# An antibody Fv against a response regulator domain

The surface we are looking at is a helix, the loop and strand that follow it, and the edges of neighbouring helices. It belongs to a response regulatory domain-containing protein from the Patescibacteria group, and our binder is an antibody Fv. Every structure and binding outcome here is computed rather than measured.

The target: MKVLIIEDDLFFQKFYSTKLTEVGFTADVASDGEQGIAKAREFMPDLIILDIIMPKRDGFGFLEDVAQDEGLKKIPILVFSTLGQEQDVQKALSLGAVGYVNKTFFDFDKLKERIEEAIKAKRP

The starting design: VH: QVQLVQSGAEVKKPGASVKVSCKASGYSFTDFFMHWVRQAPGQGLEWMGRISVILGNTKYAPRLQDRVTMTRDTSTSTVYMELSSLRSEDTAVYYCARLQIESFDYWGQGTTVTVSS VL: DVVMTQSPLSLPVTLGQPASISCKSSQSLIGLYFMGGLNWFQQRPGQSPRRLIYWTSNRVSGVPDRFSGSGSGTDFTLKISRVEAEDVGVYYCMQNNVGSTTFGQGTRLEIK

Co-folded model of the target and the binder:
Amino acid sequence: MKVLIIEDDLFFQKFYSTKLTEVGFTADVASDGEQGIAKAREFMPDLIILDIIMPKRDGFGFLEDVAQDEGLKKIPILVFSTLGQEQDVQKALSLGAVGYVNKTFFDFDKLKERIEEAIKAKRP
Amino acid sequence: QVQLVQSGAEVKKPGASVKVSCKASGYSFTDFFMHWVRQAPGQGLEWMGRISVILGNTKYAPRLQDRVTMTRDTSTSTVYMELSSLRSEDTAVYYCARLQIESFDYWGQGTTVTVSS
Amino acid sequence: DVVMTQSPLSLPVTLGQPASISCKSSQSLIGLYFMGGLNWFQQRPGQSPRRLIYWTSNRVSGVPDRFSGSGSGTDFTLKISRVEAEDVGVYYCMQNNVGSTTFGQGTRLEIK
């Protein structure tokens, strides 16, 4: 299964892509919402992991663009958040994200399971 | 500041439909889900479903999904819940609610729907 | 679907004494799909419900510190350290995720 990570922080990009590859996913990265759209079209991931706060085009812009794209809008999107971002998470969910991961309480041993659950949540 | 104002009480016969409105003010209406929760007399809370205001898509409780429809009108900041094929067990107070994660929820005042033959 | 089971369903308590309400979920609430973890709501007679606790143990602003939540996985507890007259009402546990929300049956707290 293919996962696209949209995250401007190089440490998290590397960390998640390495961990996803170790458990058998094919991973690609994008550094902002604009690159994220281009990568999503090229890569056609089974799931997207999206950070909200990014330069250029942020996570909300990405979600809006995906919602208007018939080819991309069915791809499940998990949002990364931190404490105190509740309104941002609520807006992202309203824009079609299927869930969120709180970076502060991240349980990486559960990452594969959460990805599979998110992919299942988008299916009828 | 945040207000959710619902339409008035309704009395219906079995087999009819009811449509309850919920007008929101005091916040960015399109940024949040709107939930519907009902409570039959002397009973607990039952989640009915929610709508994404910005996208218009919905998720319904499985036992109601064949009979419930939620819609919204962004020009009037209003959400609607319609329940069809009414039965006596649908007699309840119906609430719209902006349910949060980490902070204070906002509830409408409730709309009493009575279904009697 | 996640089933939330509360016990007891009726809880008579003497003023000033502690109260404890249990909630069990049919599946673990740990993870990203169960946003906010386990929640506790209070519904006073004639009023709309209000949230007391989110993420298992965090009090919503303005909730008295005599209310506390604990637990993990499938087993959760709401405690009131010293019951006061205004605590009369029905208490619900609730799980919330983007896909669906489920309430427990409710626990009616009364002063005996």

Numbering runs sequentially along each chain, and I label binder residues heavy or light. Each variant is built on, and compared with, the best design so far.

## The helix end and the light-chain edge

The predicted effect of heavy S52R on binding is a large reduction. Heavy Ser52 rests against target Ser94 and hydrogen-bonds to its backbone, while arginine yields no reliable complex. The space probably suits only a small side chain, so serine stays.

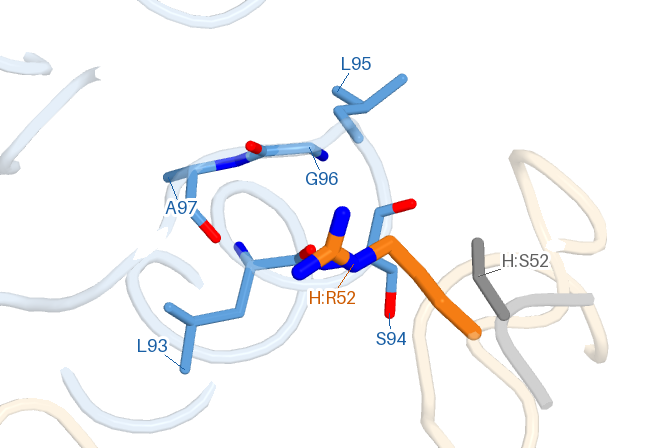
Heavy S52R laid onto the earlier pose near target Ser94, with the old side chain gray, the new one orange and target residues blue. In every panel, a dashed line is a polar contact in that particular model; the discussion ignores those that don't recur across predictions.

With light Y33F, the design likely ranks higher as a predicted binder, and we keep it. Either ring only grazes target Arg114, so the contacts don't explain why removing the hydroxyl helps.

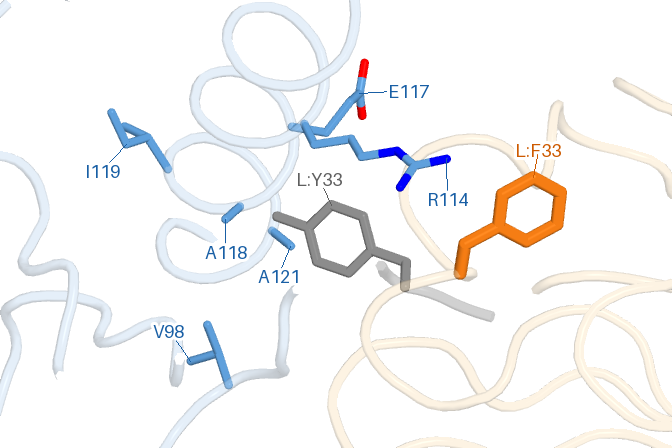
Light Y33F near target Val98, Arg114 and Glu117.

My guess from the modelling is that light M35W greatly weakens binding. Light Met35 lies against target Leu93, and with tryptophan the binder has no convincing placement. In these surroundings, a flexible side chain may fit more easily than a rigid ring. We continue with methionine.

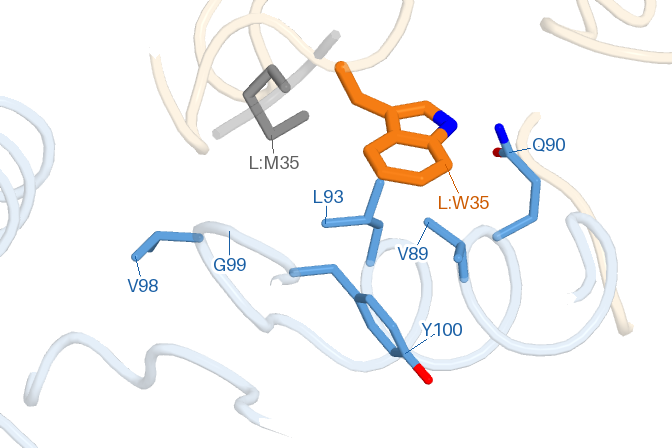
Light M35W near target Leu93, Val98 and Gly99.

With heavy L55Y, the modelled association seems to deteriorate sharply. Heavy Leu55 makes a hydrophobic contact with target Leu95, whereas tyrosine leaves the docking uncertain. Its longer, polar-tipped side chain may not fit, and leucine stays.

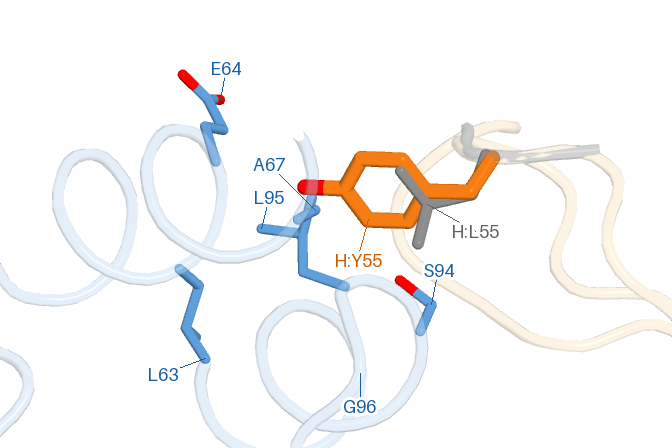
Heavy L55Y laid onto the earlier pose near target Ala67 and Leu95.

Consider light F34G, which is predicted to worsen binding greatly. The ring of light Phe34 leans on target Arg114. Glycine gives no dependable complex, perhaps because it removes that packing and loosens the loop, so we retain phenylalanine.

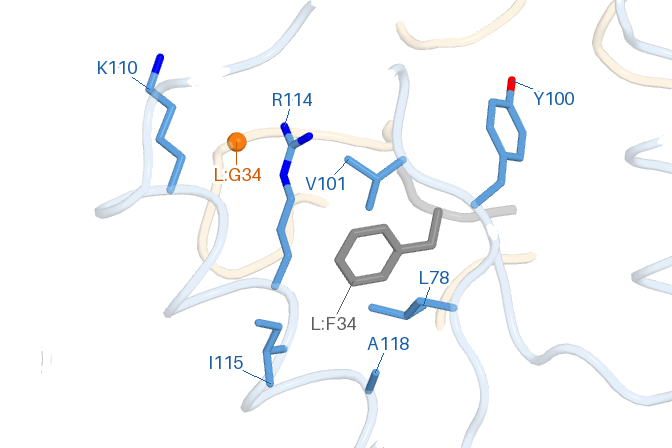
Light F34G laid onto the earlier pose near target Leu78, Val101 and Arg114.

## Along the central helix and its flank

As a variant of the best design so far, heavy Q100G is a stronger predicted binder, and we carry it forward. Heavy Gln100 packs against and hydrogen-bonds to target Glu86, while glycine just brushes target Glu86 and Gln90. Light Met35 also loses its contact with target Leu93. Those losses don't explain a gain, though glycine may let the loop settle with less strain.

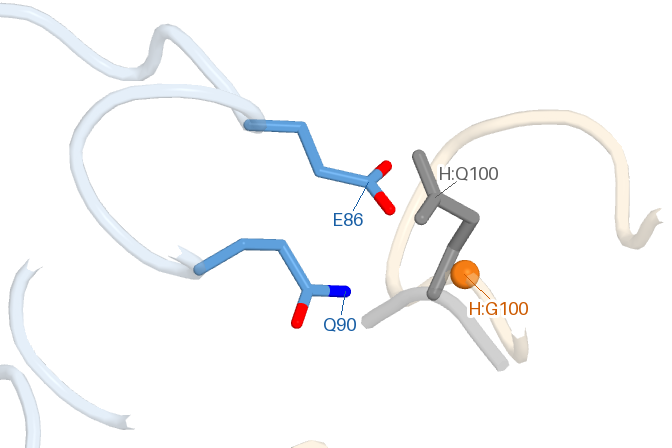
Heavy Q100G near target Glu86 and Gln90.

The computed effect of heavy F32K is a large reduction in binding. Heavy Phe32 covers target Gln90, and lysine leaves no trustworthy arrangement. I infer that a broad ring suits this part of the helix better than a flexible, charged chain. Phenylalanine remains.

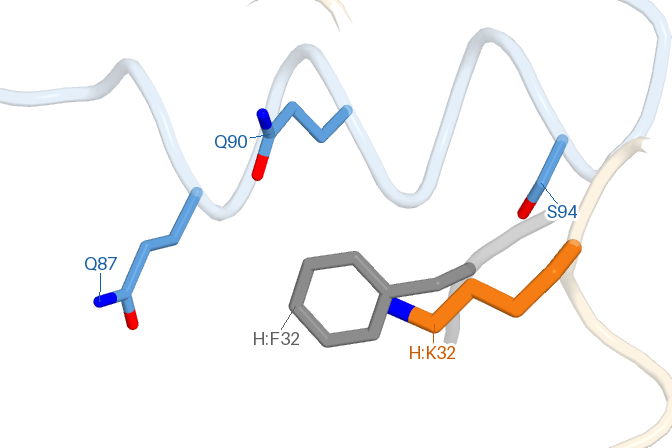
Heavy F32K near target Gln87, Gln90 and Ser94.

With light I30D, the binder is expected to rank above the best design so far, and we adopt it. Light Ile30 skims target Arg114, and aspartate has no lasting contact. Elsewhere, heavy Ser52 gains packing on target Ser94 and light Met35 on target Leu93, while heavy Asp31 loses a backbone hydrogen bond to target Ser94. The benefit may therefore be indirect.

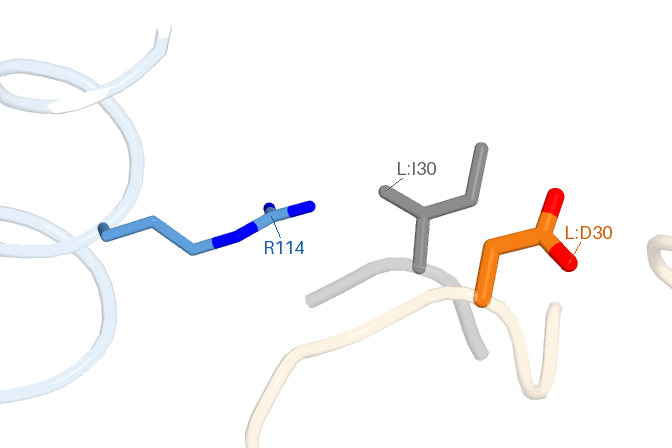
Light I30D near target Arg114.

My reading of the prediction is that heavy S52T weakens binding. Threonine still touches target Ser94 but loses serine's hydrogen bond to that backbone. The extra methyl group may turn the hydroxyl away, so we stay with serine.

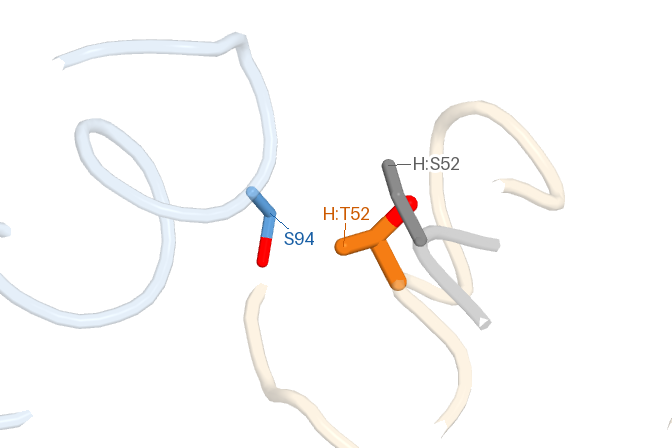
Heavy S52T near target Ser94.

## Around the start of the helix

With heavy F32V and heavy I101K together, the computed association seems to deteriorate severely, and we take neither. Heavy Phe32 lies across target Gln87 and Gln90, and the backbone of heavy Ile101 hydrogen-bonds to target Glu86. The variant cannot be placed reliably, and we cannot separate the effects of its replacements.

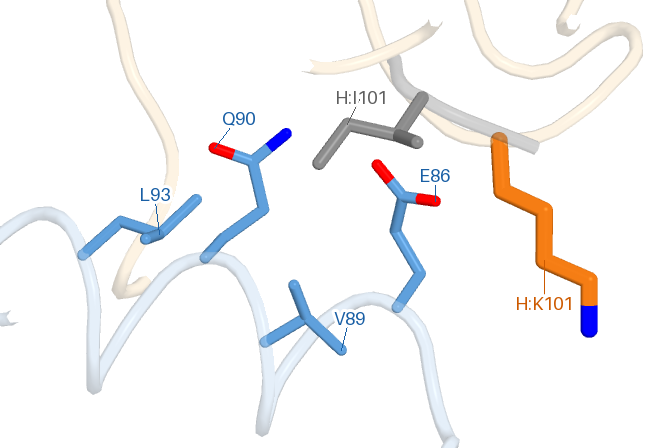
Heavy I101K laid onto the earlier pose near target Glu86, Val89 and Gln90.

Consider heavy S103K, which tends to worsen modelled binding. Heavy Ser103 has only marginal contact with target Glu86 here. Lysine gains a backbone hydrogen bond to it but no salt bridge, and heavy Asp31 stops packing against target Gln87. The long side chain may shift the fit, so serine stays.

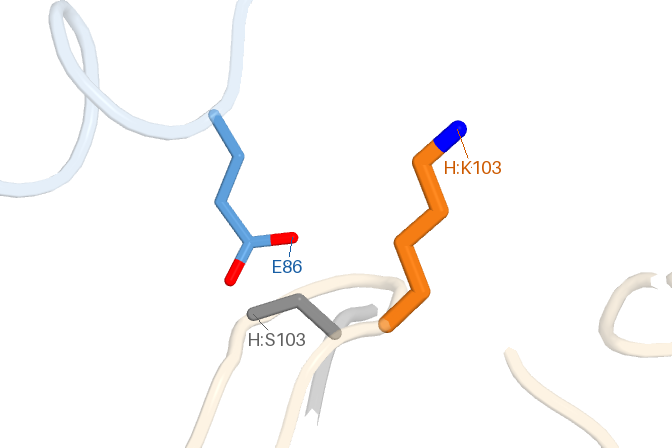
Heavy S103K near target Glu86.

## The patch around target Leu93

The variant combining light M35W and light V98R is a stronger predicted binder, and both replacements go forward. Tryptophan preserves methionine's packing on target Leu93 and adds a hydrogen bond to the backbone of target Val98. Light Val98 hardly reaches target Ala97 and Val98, whereas arginine hydrogen-bonds to the backbone of target Ala121. Heavy Asp31 also gains a salt bridge with target Lys91.

Recall that light M35W alone fares badly in an earlier design. Other positions have changed since, so we cannot credit arginine alone, but tryptophan's value appears to depend on its surroundings.

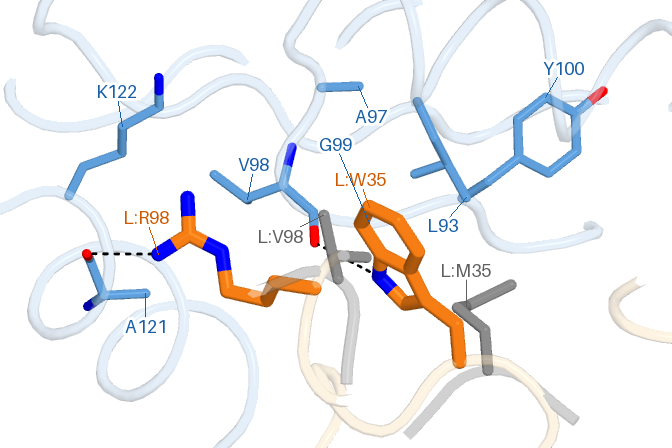
Light M35W and light V98R near target Leu93, Val98 and Ala121.

The predicted effect of heavy F33Y is a large loss of binding. Both rings rest on target Leu93 and Ser94, but tyrosine trades backbone hydrogen bonds to target Gln90 and Ser94 for a bond to the Leu93 backbone. Heavy Asp31 loses its packing on target Gln87 and its salt bridge, and heavy Ser103 its packing on target Glu86. Accommodating the hydroxyl probably displaces the heavy loops, so we keep phenylalanine.

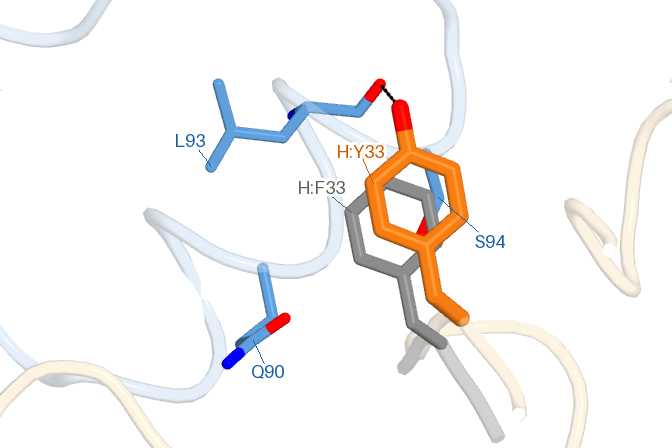
Heavy F33Y near target Gln90, Leu93 and Ser94.

## The polar side of the helix

With heavy I101V, the design likely ranks lower in predicted binding, and isoleucine stays. The backbone hydrogen bond to target Glu86 survives, while heavy Asp31 loses its salt bridge with target Lys91. The local contacts don't explain the preference for isoleucine.

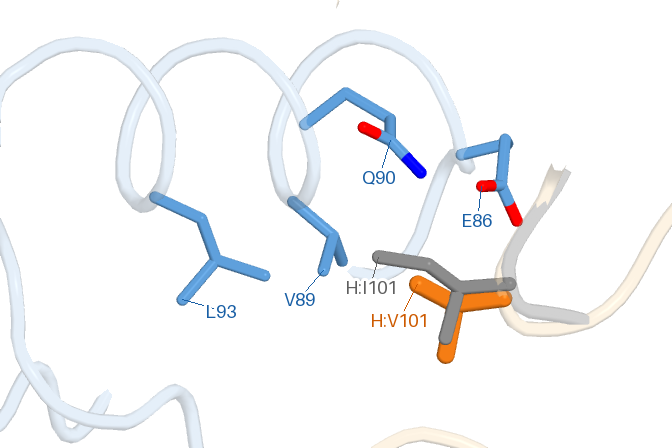
Heavy I101V near target Glu86, Val89 and Leu93.

My guess from the computation is that heavy D31S leaves binding about unchanged, so aspartate stays. Serine keeps the packing on target Gln87 and Lys91 and the backbone-to-backbone hydrogen bond with Lys91. It gives up the Gln87 hydrogen bond and the salt bridge, which suggests that these add little.

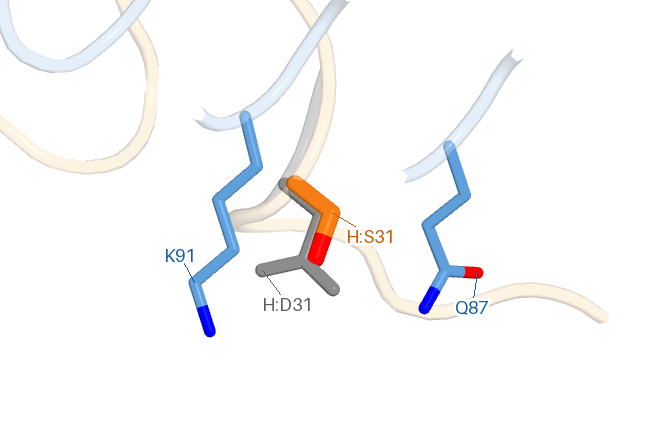
Heavy D31S near target Gln87 and Lys91.

With heavy G100K, the modelled association seems to deteriorate greatly, and glycine remains. Heavy Gly100 scarcely meets target Glu86 and Gln90, and lysine produces no credible complex. Crowding or loop strain may outweigh any attraction to the nearby acid.

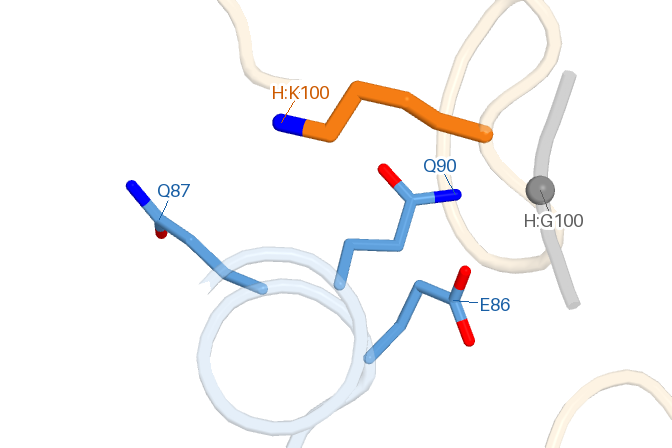
Heavy G100K near target Glu86, Gln87 and Gln90.

## The whole interface

The best design overall carries heavy Q100G with light I30D, Y33F, M35W and V98R. It is predicted to bind far better than the start, with a confidently modelled interface.

Its sequence: VH: QVQLVQSGAEVKKPGASVKVSCKASGYSFTDFFMHWVRQAPGQGLEWMGRISVILGNTKYAPRLQDRVTMTRDTSTSTVYMELSSLRSEDTAVYYCARLGIESFDYWGQGTTVTVSS VL: DVVMTQSPLSLPVTLGQPASISCKSSQSLDGLFFWGGLNWFQQRPGQSPRRLIYWTSNRVSGVPDRFSGSGSGTDFTLKISRVEAEDVGVYYCMQNNRGSTTFGQGTRLEIK

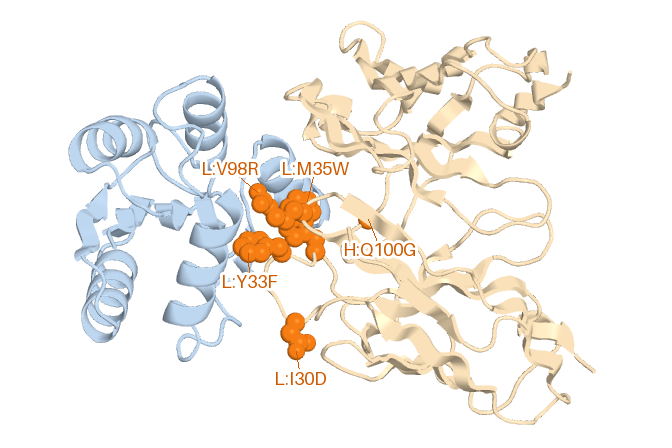
The final complex, with the target pale blue, the binder pale orange and side chains that differ from the start as orange spheres.

So what does this target want? Along its central helix, the predictions favor phenylalanine at heavy 32 and 33, serine's small hydroxyl side chain at heavy 52, and aliphatic leucine at heavy 55. Target Glu86 is held by the backbone of heavy 101 to 103, with glycine preferred at heavy 100, isoleucine at 101 and serine at 103. Heavy 31 accepts aspartate or serine.

On the light chain, they favor aspartate at 30, phenylalanine at 33 and 34, and tryptophan at 35 together with arginine at 98, both reaching target backbone. They disfavor lysine in the heavy loops where it is tried, tyrosine at heavy 33 or 55, extra bulk at heavy 52, and removing the ring at light 34.